# An antibody Fv against a bacterial cupin domain-containing protein

Target sequence: MKEITDGGYLELVSEFEVAGGGLVDPHSHPTHEFYYVTSGRGLMTIDGEEREIAQGDLVHIPPNLVHSLRPVSEHAPIHCFCFAVGLAGTNAVDYTNH

Starting Fv, with each chain numbered sequentially: VH: QVHLQQSGAELMKPGASVKISCKATGYTITRFFMEWVKQRPGHGLEWLGEINPKYGTAHYNEKFKGKATFTTDTSSNTAYMQLSSLTSEDSAVYYCSRMVLVTDKIYWGQGTSVTVSS VL: DIVMTQATPSIPVTPGESVSISCRSNKSLLNSNGINALYWFLQRPGQSPRLLIFRASNRASGVPDRFSGSGSGTAFTLRISRVEAADVGIYFCLQDLQIPLTFGAGTKLELK

All structures here were predicted, and every effect on binding is a computed judgment of the modelled interface, not a measurement.

## The VH loops and the target's strands

The first variant combined VH Phe33Trp and Asn52Met and was predicted to bind far more weakly than the template, the best design so far. Phe33 had packed against target Arg41, Glu52 and Ala54, while Asn52 only grazed Ala54. The larger pair may have crowded this spot, but no reliable pose emerged to show it.

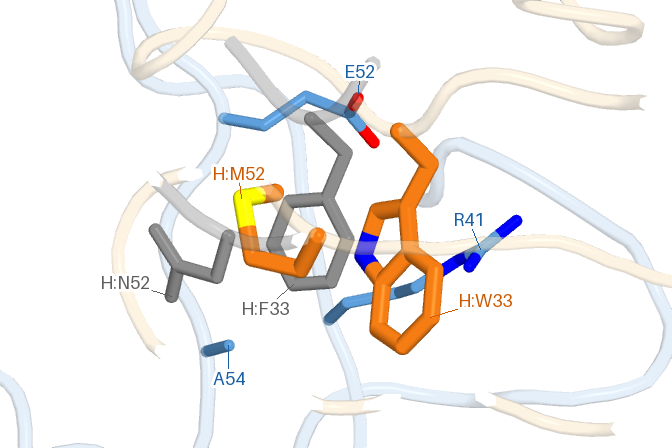
VH Phe33Trp and Asn52Met near target Arg41, Glu52 and Ala54, with old side chains gray, new ones orange and target residues blue. Only one of the repeated predictions is pictured each time, with dashes for its possible hydrogen bonds; the text follows the consensus of the predictions, so the two can differ.

With VH Phe32Tyr, Phe33Ser and Asn52Ile, predicted affinity was lower. Tyr32 hydrogen-bonded to target Glu50 but stopped packing on Arg51 and Glu52. Ser33 added a hydrogen bond to target Glu52 yet gave up the ring's packing, although Ile52 reached Arg41. The new polar bonds apparently did not repay the lost aromatic contact.

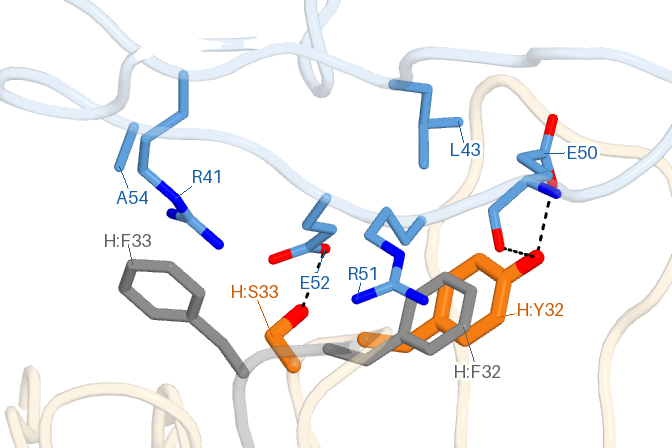
VH Phe32Tyr and Phe33Ser beside target Arg41, Glu50, Arg51 and Glu52.

VH Val102Thr with VL Ala37Leu and Asp96Gln made a much poorer predicted binder. The original residues had met target Val72, Glu74 and His75, respectively. The variant could not be placed with confidence, so the cause remained open.

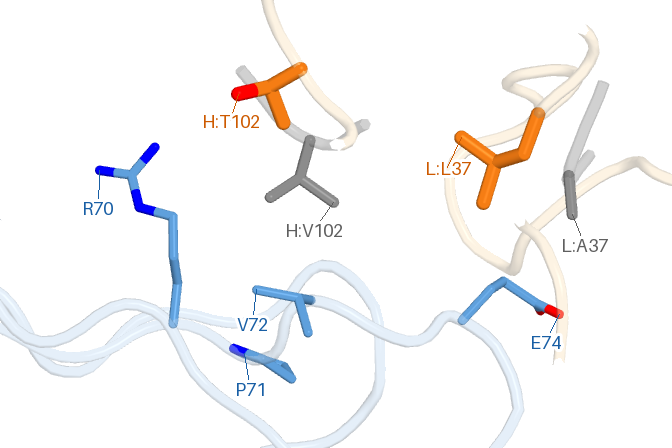
VH Val102Thr and VL Ala37Leu near target Val72 and Glu74.

VH Arg31His and Tyr55Arg, together with VL Gln98Asn, were predicted to boost binding, and all three entered the template. His31 lost the salt bridge to target Glu49 but kept the packing on Arg51 and the backbone bond to Glu52. Arg55 formed a salt bridge with target Asp57 and hydrogen-bonded to the backbone of Gln55 and Gly56. VL residue 98 still only brushed target His75. Charge pairing at Asp57 was a plausible contributor, though no swap was tested alone.

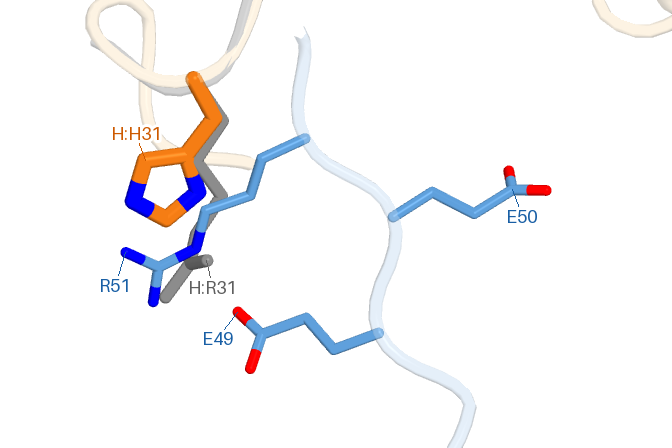
VH Arg31His beside target Glu49, Glu50 and Arg51.

Predicted affinity fell sharply with VH His31Asp, Phe33Arg and Val102Gln, and no dependable pose was found. Arg33 would have brought a positive charge close to target Arg41, and Gln102 a polar group to Val72, but these explanations were conjecture.

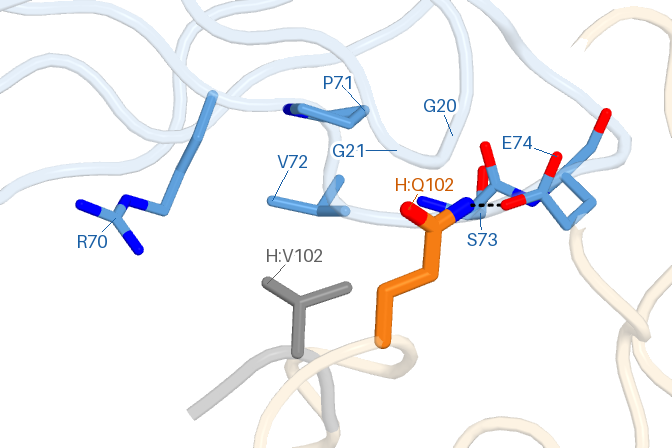
VH Val102Gln near target Arg70, Val72 and Ser73.

## The Glu74–His75 loop and the neighboring VH contacts

The variant carrying VH Phe33Gln with VL Tyr39Asn and Leu97Val was predicted to bind more weakly. Gln33 kept contact with target Arg41 and Glu52 but not Ala54. The shorter Asn39 lost tyrosine's hydrogen bond to target Glu74, and Val97 packed on His75 without the former backbone bond. Any of these losses could have mattered.

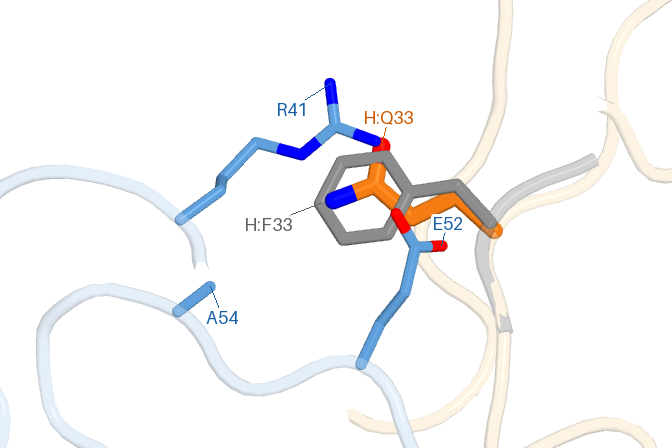
VH Phe33Gln beside target Arg41, Glu52 and Ala54.

VH Lys54Tyr and Val100Ile were predicted to diminish binding. Ile100 extended its packing from target Leu43 and Glu52 to Val72, but neutral Tyr54 scarcely reached target Asp57, where lysine had formed a salt bridge. Losing that charge pair probably outweighed the added packing.

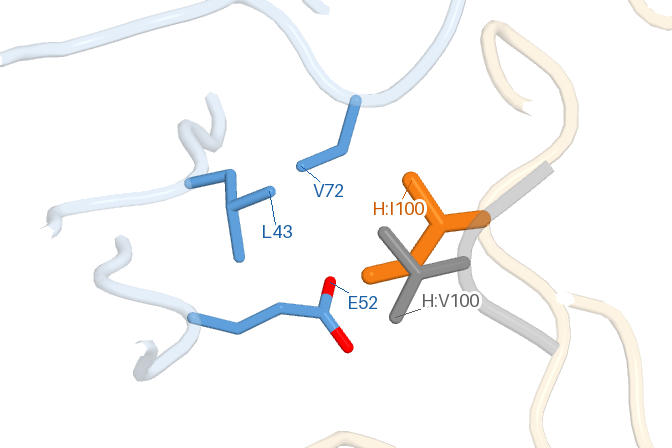
VH Val100Ile among target Leu43, Glu52 and Val72.

VL Leu97Arg and Ile99Gly produced a better predicted binder, which became the template. Arg97 retained both the packing and the backbone bond at target His75, while Gly99 gave up a marginal contact there. Elsewhere, VH Val102 gained packing on target Arg70, and VL Asn31 lost a hydrogen bond to Glu74. These modest shifts did not clearly explain the gain.

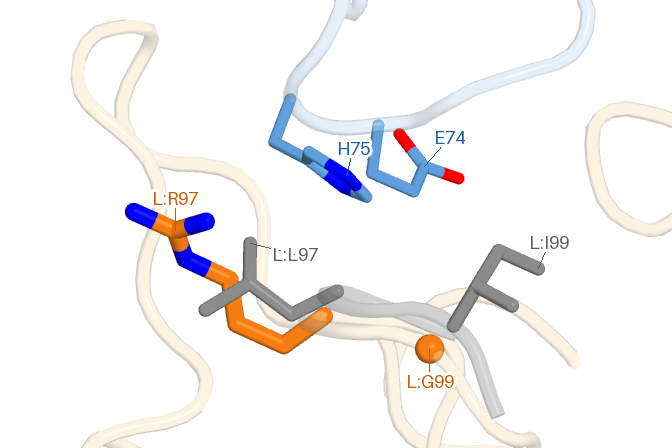
VL Leu97Arg and Ile99Gly near target Glu74 and His75.

For VH His31Tyr with VL Ala37Tyr and Arg97Leu, predicted affinity was lower. VH Tyr31 reproduced histidine's contacts, and VL Tyr37 added a hydrogen bond to target Glu74. However, VL Arg55 lost its salt bridge to that glutamate, and Leu97 no longer packed on target His75. The bulk at VL 37 may have disturbed the fit around this loop.

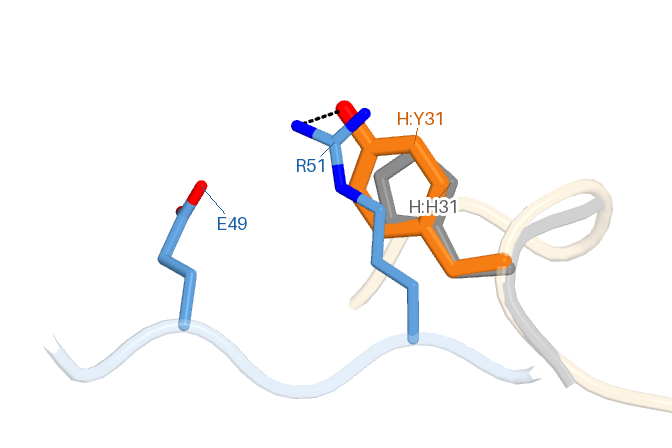
VH His31Tyr beside target Glu49 and Arg51.

## Around target Arg41 and Leu43

VH Phe33Leu and Arg55Gln with VL Asn33Asp were predicted to diminish binding greatly. Leu33 did not pack on target Ala54, and VH Gln55 kept only uncharged interactions with Asp57, which also lost its salt bridge to VH Lys54. VL Asp33 dropped the hydrogen bond to the backbone of target Gly20. The damage seemed spread across the interface.

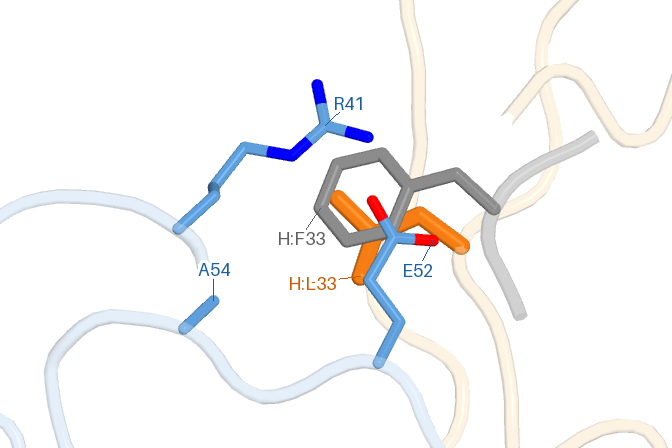
VH Phe33Leu beside target Arg41, Glu52 and Ala54.

Pairing VH Phe33Val with VL Asn98Ile also gave far lower predicted affinity. Val33 held on to target Glu52 but reached neither Arg41 nor Ala54. Because VL Asn98 had only skimmed target His75, the missing ring was the likelier cause: a broad, flat side chain can span residues that a short, branched one cannot.

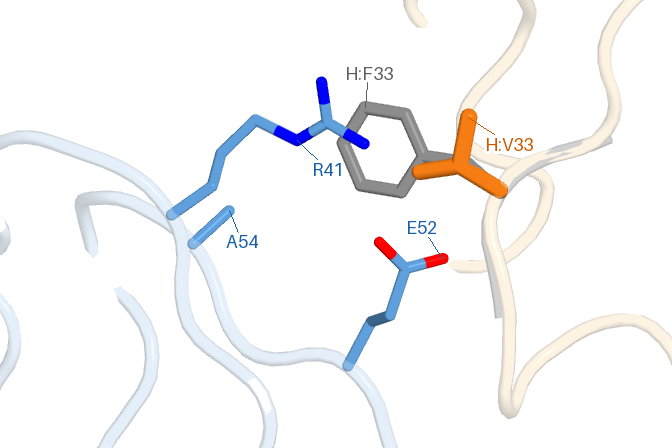
VH Phe33Val near target Arg41, Glu52 and Ala54.

VH Arg55Asn and Val102Ile with VL Asp96Tyr left predicted affinity about unchanged, and the template was retained. Asn55 lost arginine's contacts with target Gly56 and Asp57. Ile102 added packing on target Leu43 while losing a backbone bond to Arg70, and VL Tyr96 made only glancing contacts. A new salt bridge from VH Glu35 to target Arg41 may have helped offset the losses. VH Arg55 was evidently replaceable in this combination.

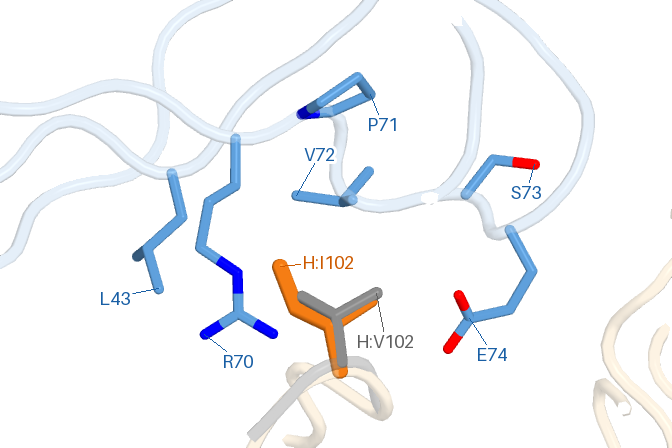
VH Val102Ile among target Leu43, Arg70 and Val72.

The combination of VH Phe33Thr, Glu35Thr and Thr103Leu was a much poorer predicted binder. Thr33 hydrogen-bonded to target Arg41 and Glu52 instead of packing, and Thr35 removed a negative charge near Arg41. Leu103 gained packing on target Leu43 and Arg70, but VH Val100 lost contact with Glu52. Again, hydrogen bonds seemed a poor substitute for the ring.

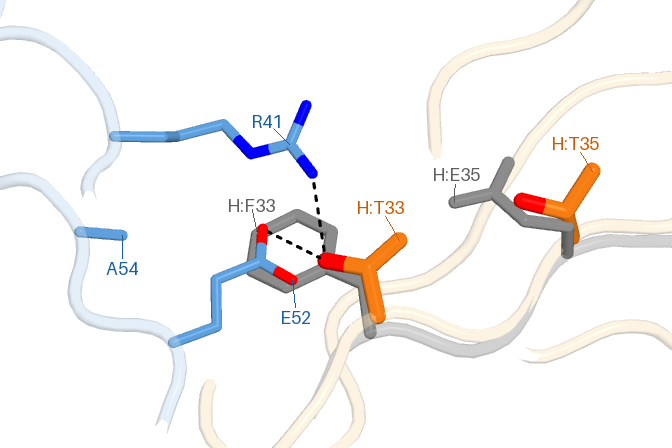
VH Phe33Thr and Glu35Thr near target Arg41, Glu52 and Ala54.

With VH Glu50Val and Thr103Glu plus VL Ala37Leu, the Fv was predicted to bind far more weakly. Val50 abolished a salt bridge to target Arg41. Glu103 formed one with target Arg70 but also approached target Glu50, a like charge. VL Leu37 packed on target Glu74 as alanine had. The lost pair and the new repulsion offered a likely explanation.

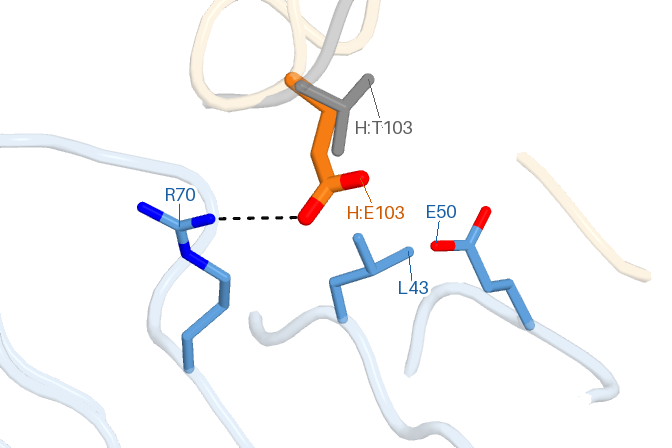
VH Thr103Glu among target Leu43, Glu50 and Arg70.

## The glycine-rich loop and the interface edges

The variant with VL Asn33Lys, Arg55Gly and Arg97Trp was predicted to bind more tightly and became the template. Lys33 traded a hydrogen bond to the backbone of target Gly20 for packing on Gly21. Trp97 packed on target His75 without the earlier backbone bond. Gly55 sacrificed the salt bridge to target Glu74 but removed a positive charge close to Arg70. Relief of that repulsion may have helped, as may the broad tryptophan ring, but their shares could not be separated.

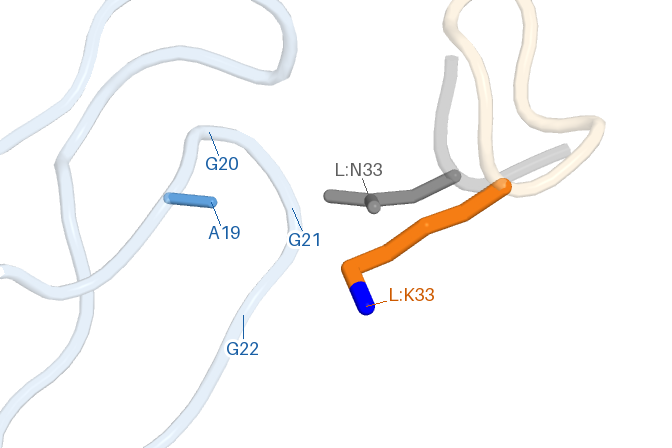
VL Asn33Lys beside target Gly20, Gly21 and Gly22.

VH Arg55Thr with VL Lys33Ser and Ile35Tyr lowered predicted affinity. Thr55 lost contact with target Gly56 and Asp57, and VL Ser33 with Gly21, while Tyr35 packed on Glu74 as isoleucine had. Shortening side chains at both edges, with no evident gain elsewhere, probably accounted for the decline.

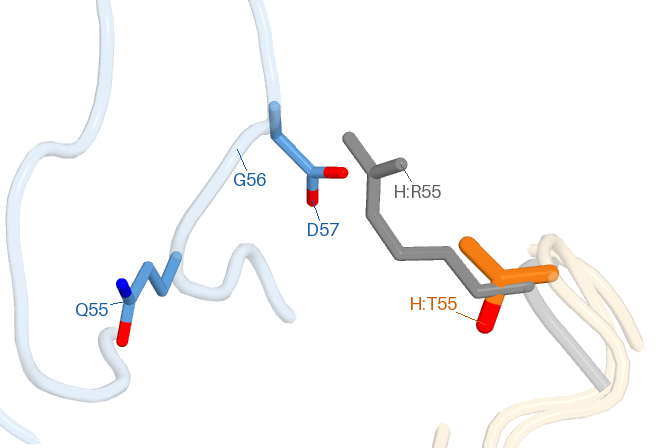
VH Arg55Thr near target Gln55, Gly56 and Asp57.

VH Phe32Val and VL Lys33Arg yielded a far poorer predicted binder. Arg33 packed on target Gly22 as well as Gly21. Val32, however, only grazed target Glu52, where phenylalanine had lain along Glu50, Arg51 and Glu52. Losing that aromatic cover was the more likely cause.

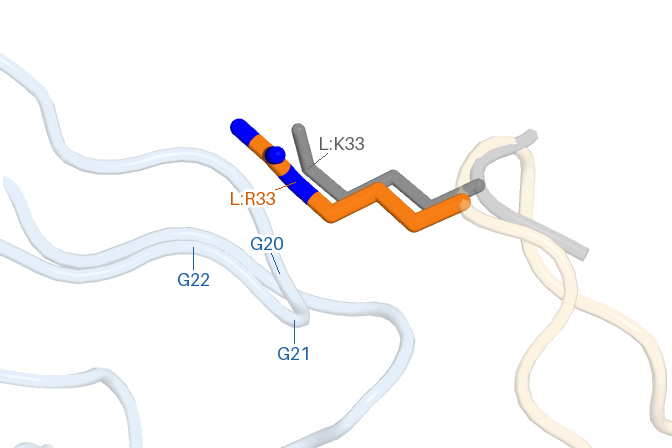
VL Lys33Arg beside target Gly20, Gly21 and Gly22.

VH His31Gln, Lys54Leu and Thr103Trp were predicted to weaken binding greatly. Gln31 moved its hydrogen bond from target Arg51 to the backbone of Glu50, and Leu54 lost the salt bridge to Asp57. Trp103 packed on target Leu43, Glu50 and Arg70, but VH Val102 lost its backbone bond to Arg70, and VL contacts with Gly21 and Glu74 thinned. Beyond the lost charge pair, the large ring may have shifted the Fv.

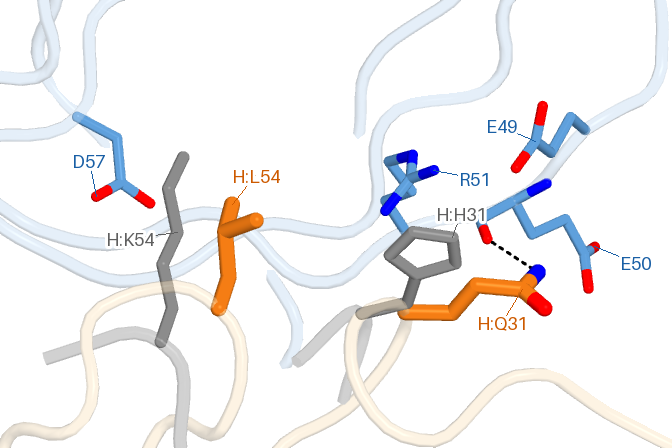
VH His31Gln and Lys54Leu near target Glu50, Arg51 and Asp57.

## The interface as a whole

The best design carried VH Arg31His and Tyr55Arg with VL Asn33Lys, Arg55Gly, Leu97Trp, Gln98Asn and Ile99Gly. It had a confidently modelled interface and was predicted to bind far more tightly than the starting Fv.

Its sequence: VH: QVHLQQSGAELMKPGASVKISCKATGYTITHFFMEWVKQRPGHGLEWLGEINPKRGTAHYNEKFKGKATFTTDTSSNTAYMQLSSLTSEDSAVYYCSRMVLVTDKIYWGQGTSVTVSS VL: DIVMTQATPSIPVTPGESVSISCRSNKSLLNSKGINALYWFLQRPGQSPRLLIFGASNRASGVPDRFSGSGSGTAFTLRISRVEAADVGIYFCLQDWNGPLTFGAGTKLELK

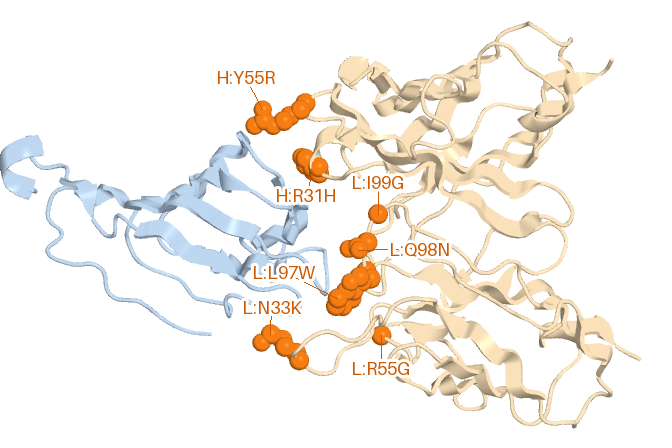
The final complex, with the target pale blue, the binder pale orange and side chains that differ from the start as orange spheres.

The predictions favor phenylalanine at VH 32 and 33, covering the target's Glu50–Glu52 strand, Arg41 and Ala54, with backbone bonds from VH 31 and 33 to Glu52. Every variant that replaced either ring fared worse, though always alongside other swaps. They also favor complementary charges: VH Glu50 against target Arg41, VH Lys105 against target Glu50, and VH Lys54, supported by the more dispensable VH Arg55, against target Asp57.

Compact hydrophobic residues at VH 100 and 102 appear to suit target Leu43 and Val72. In VL, the preferred combination places lysine at 33 against target Gly21, a small residue at 37 against Glu74, and tryptophan at 97 against His75.

The predictions argue against enlarging VL Ala37 or VH Thr103, placing like charges near target Glu50 or Arg70, and trading the central aromatic packing for extra hydrogen bonds.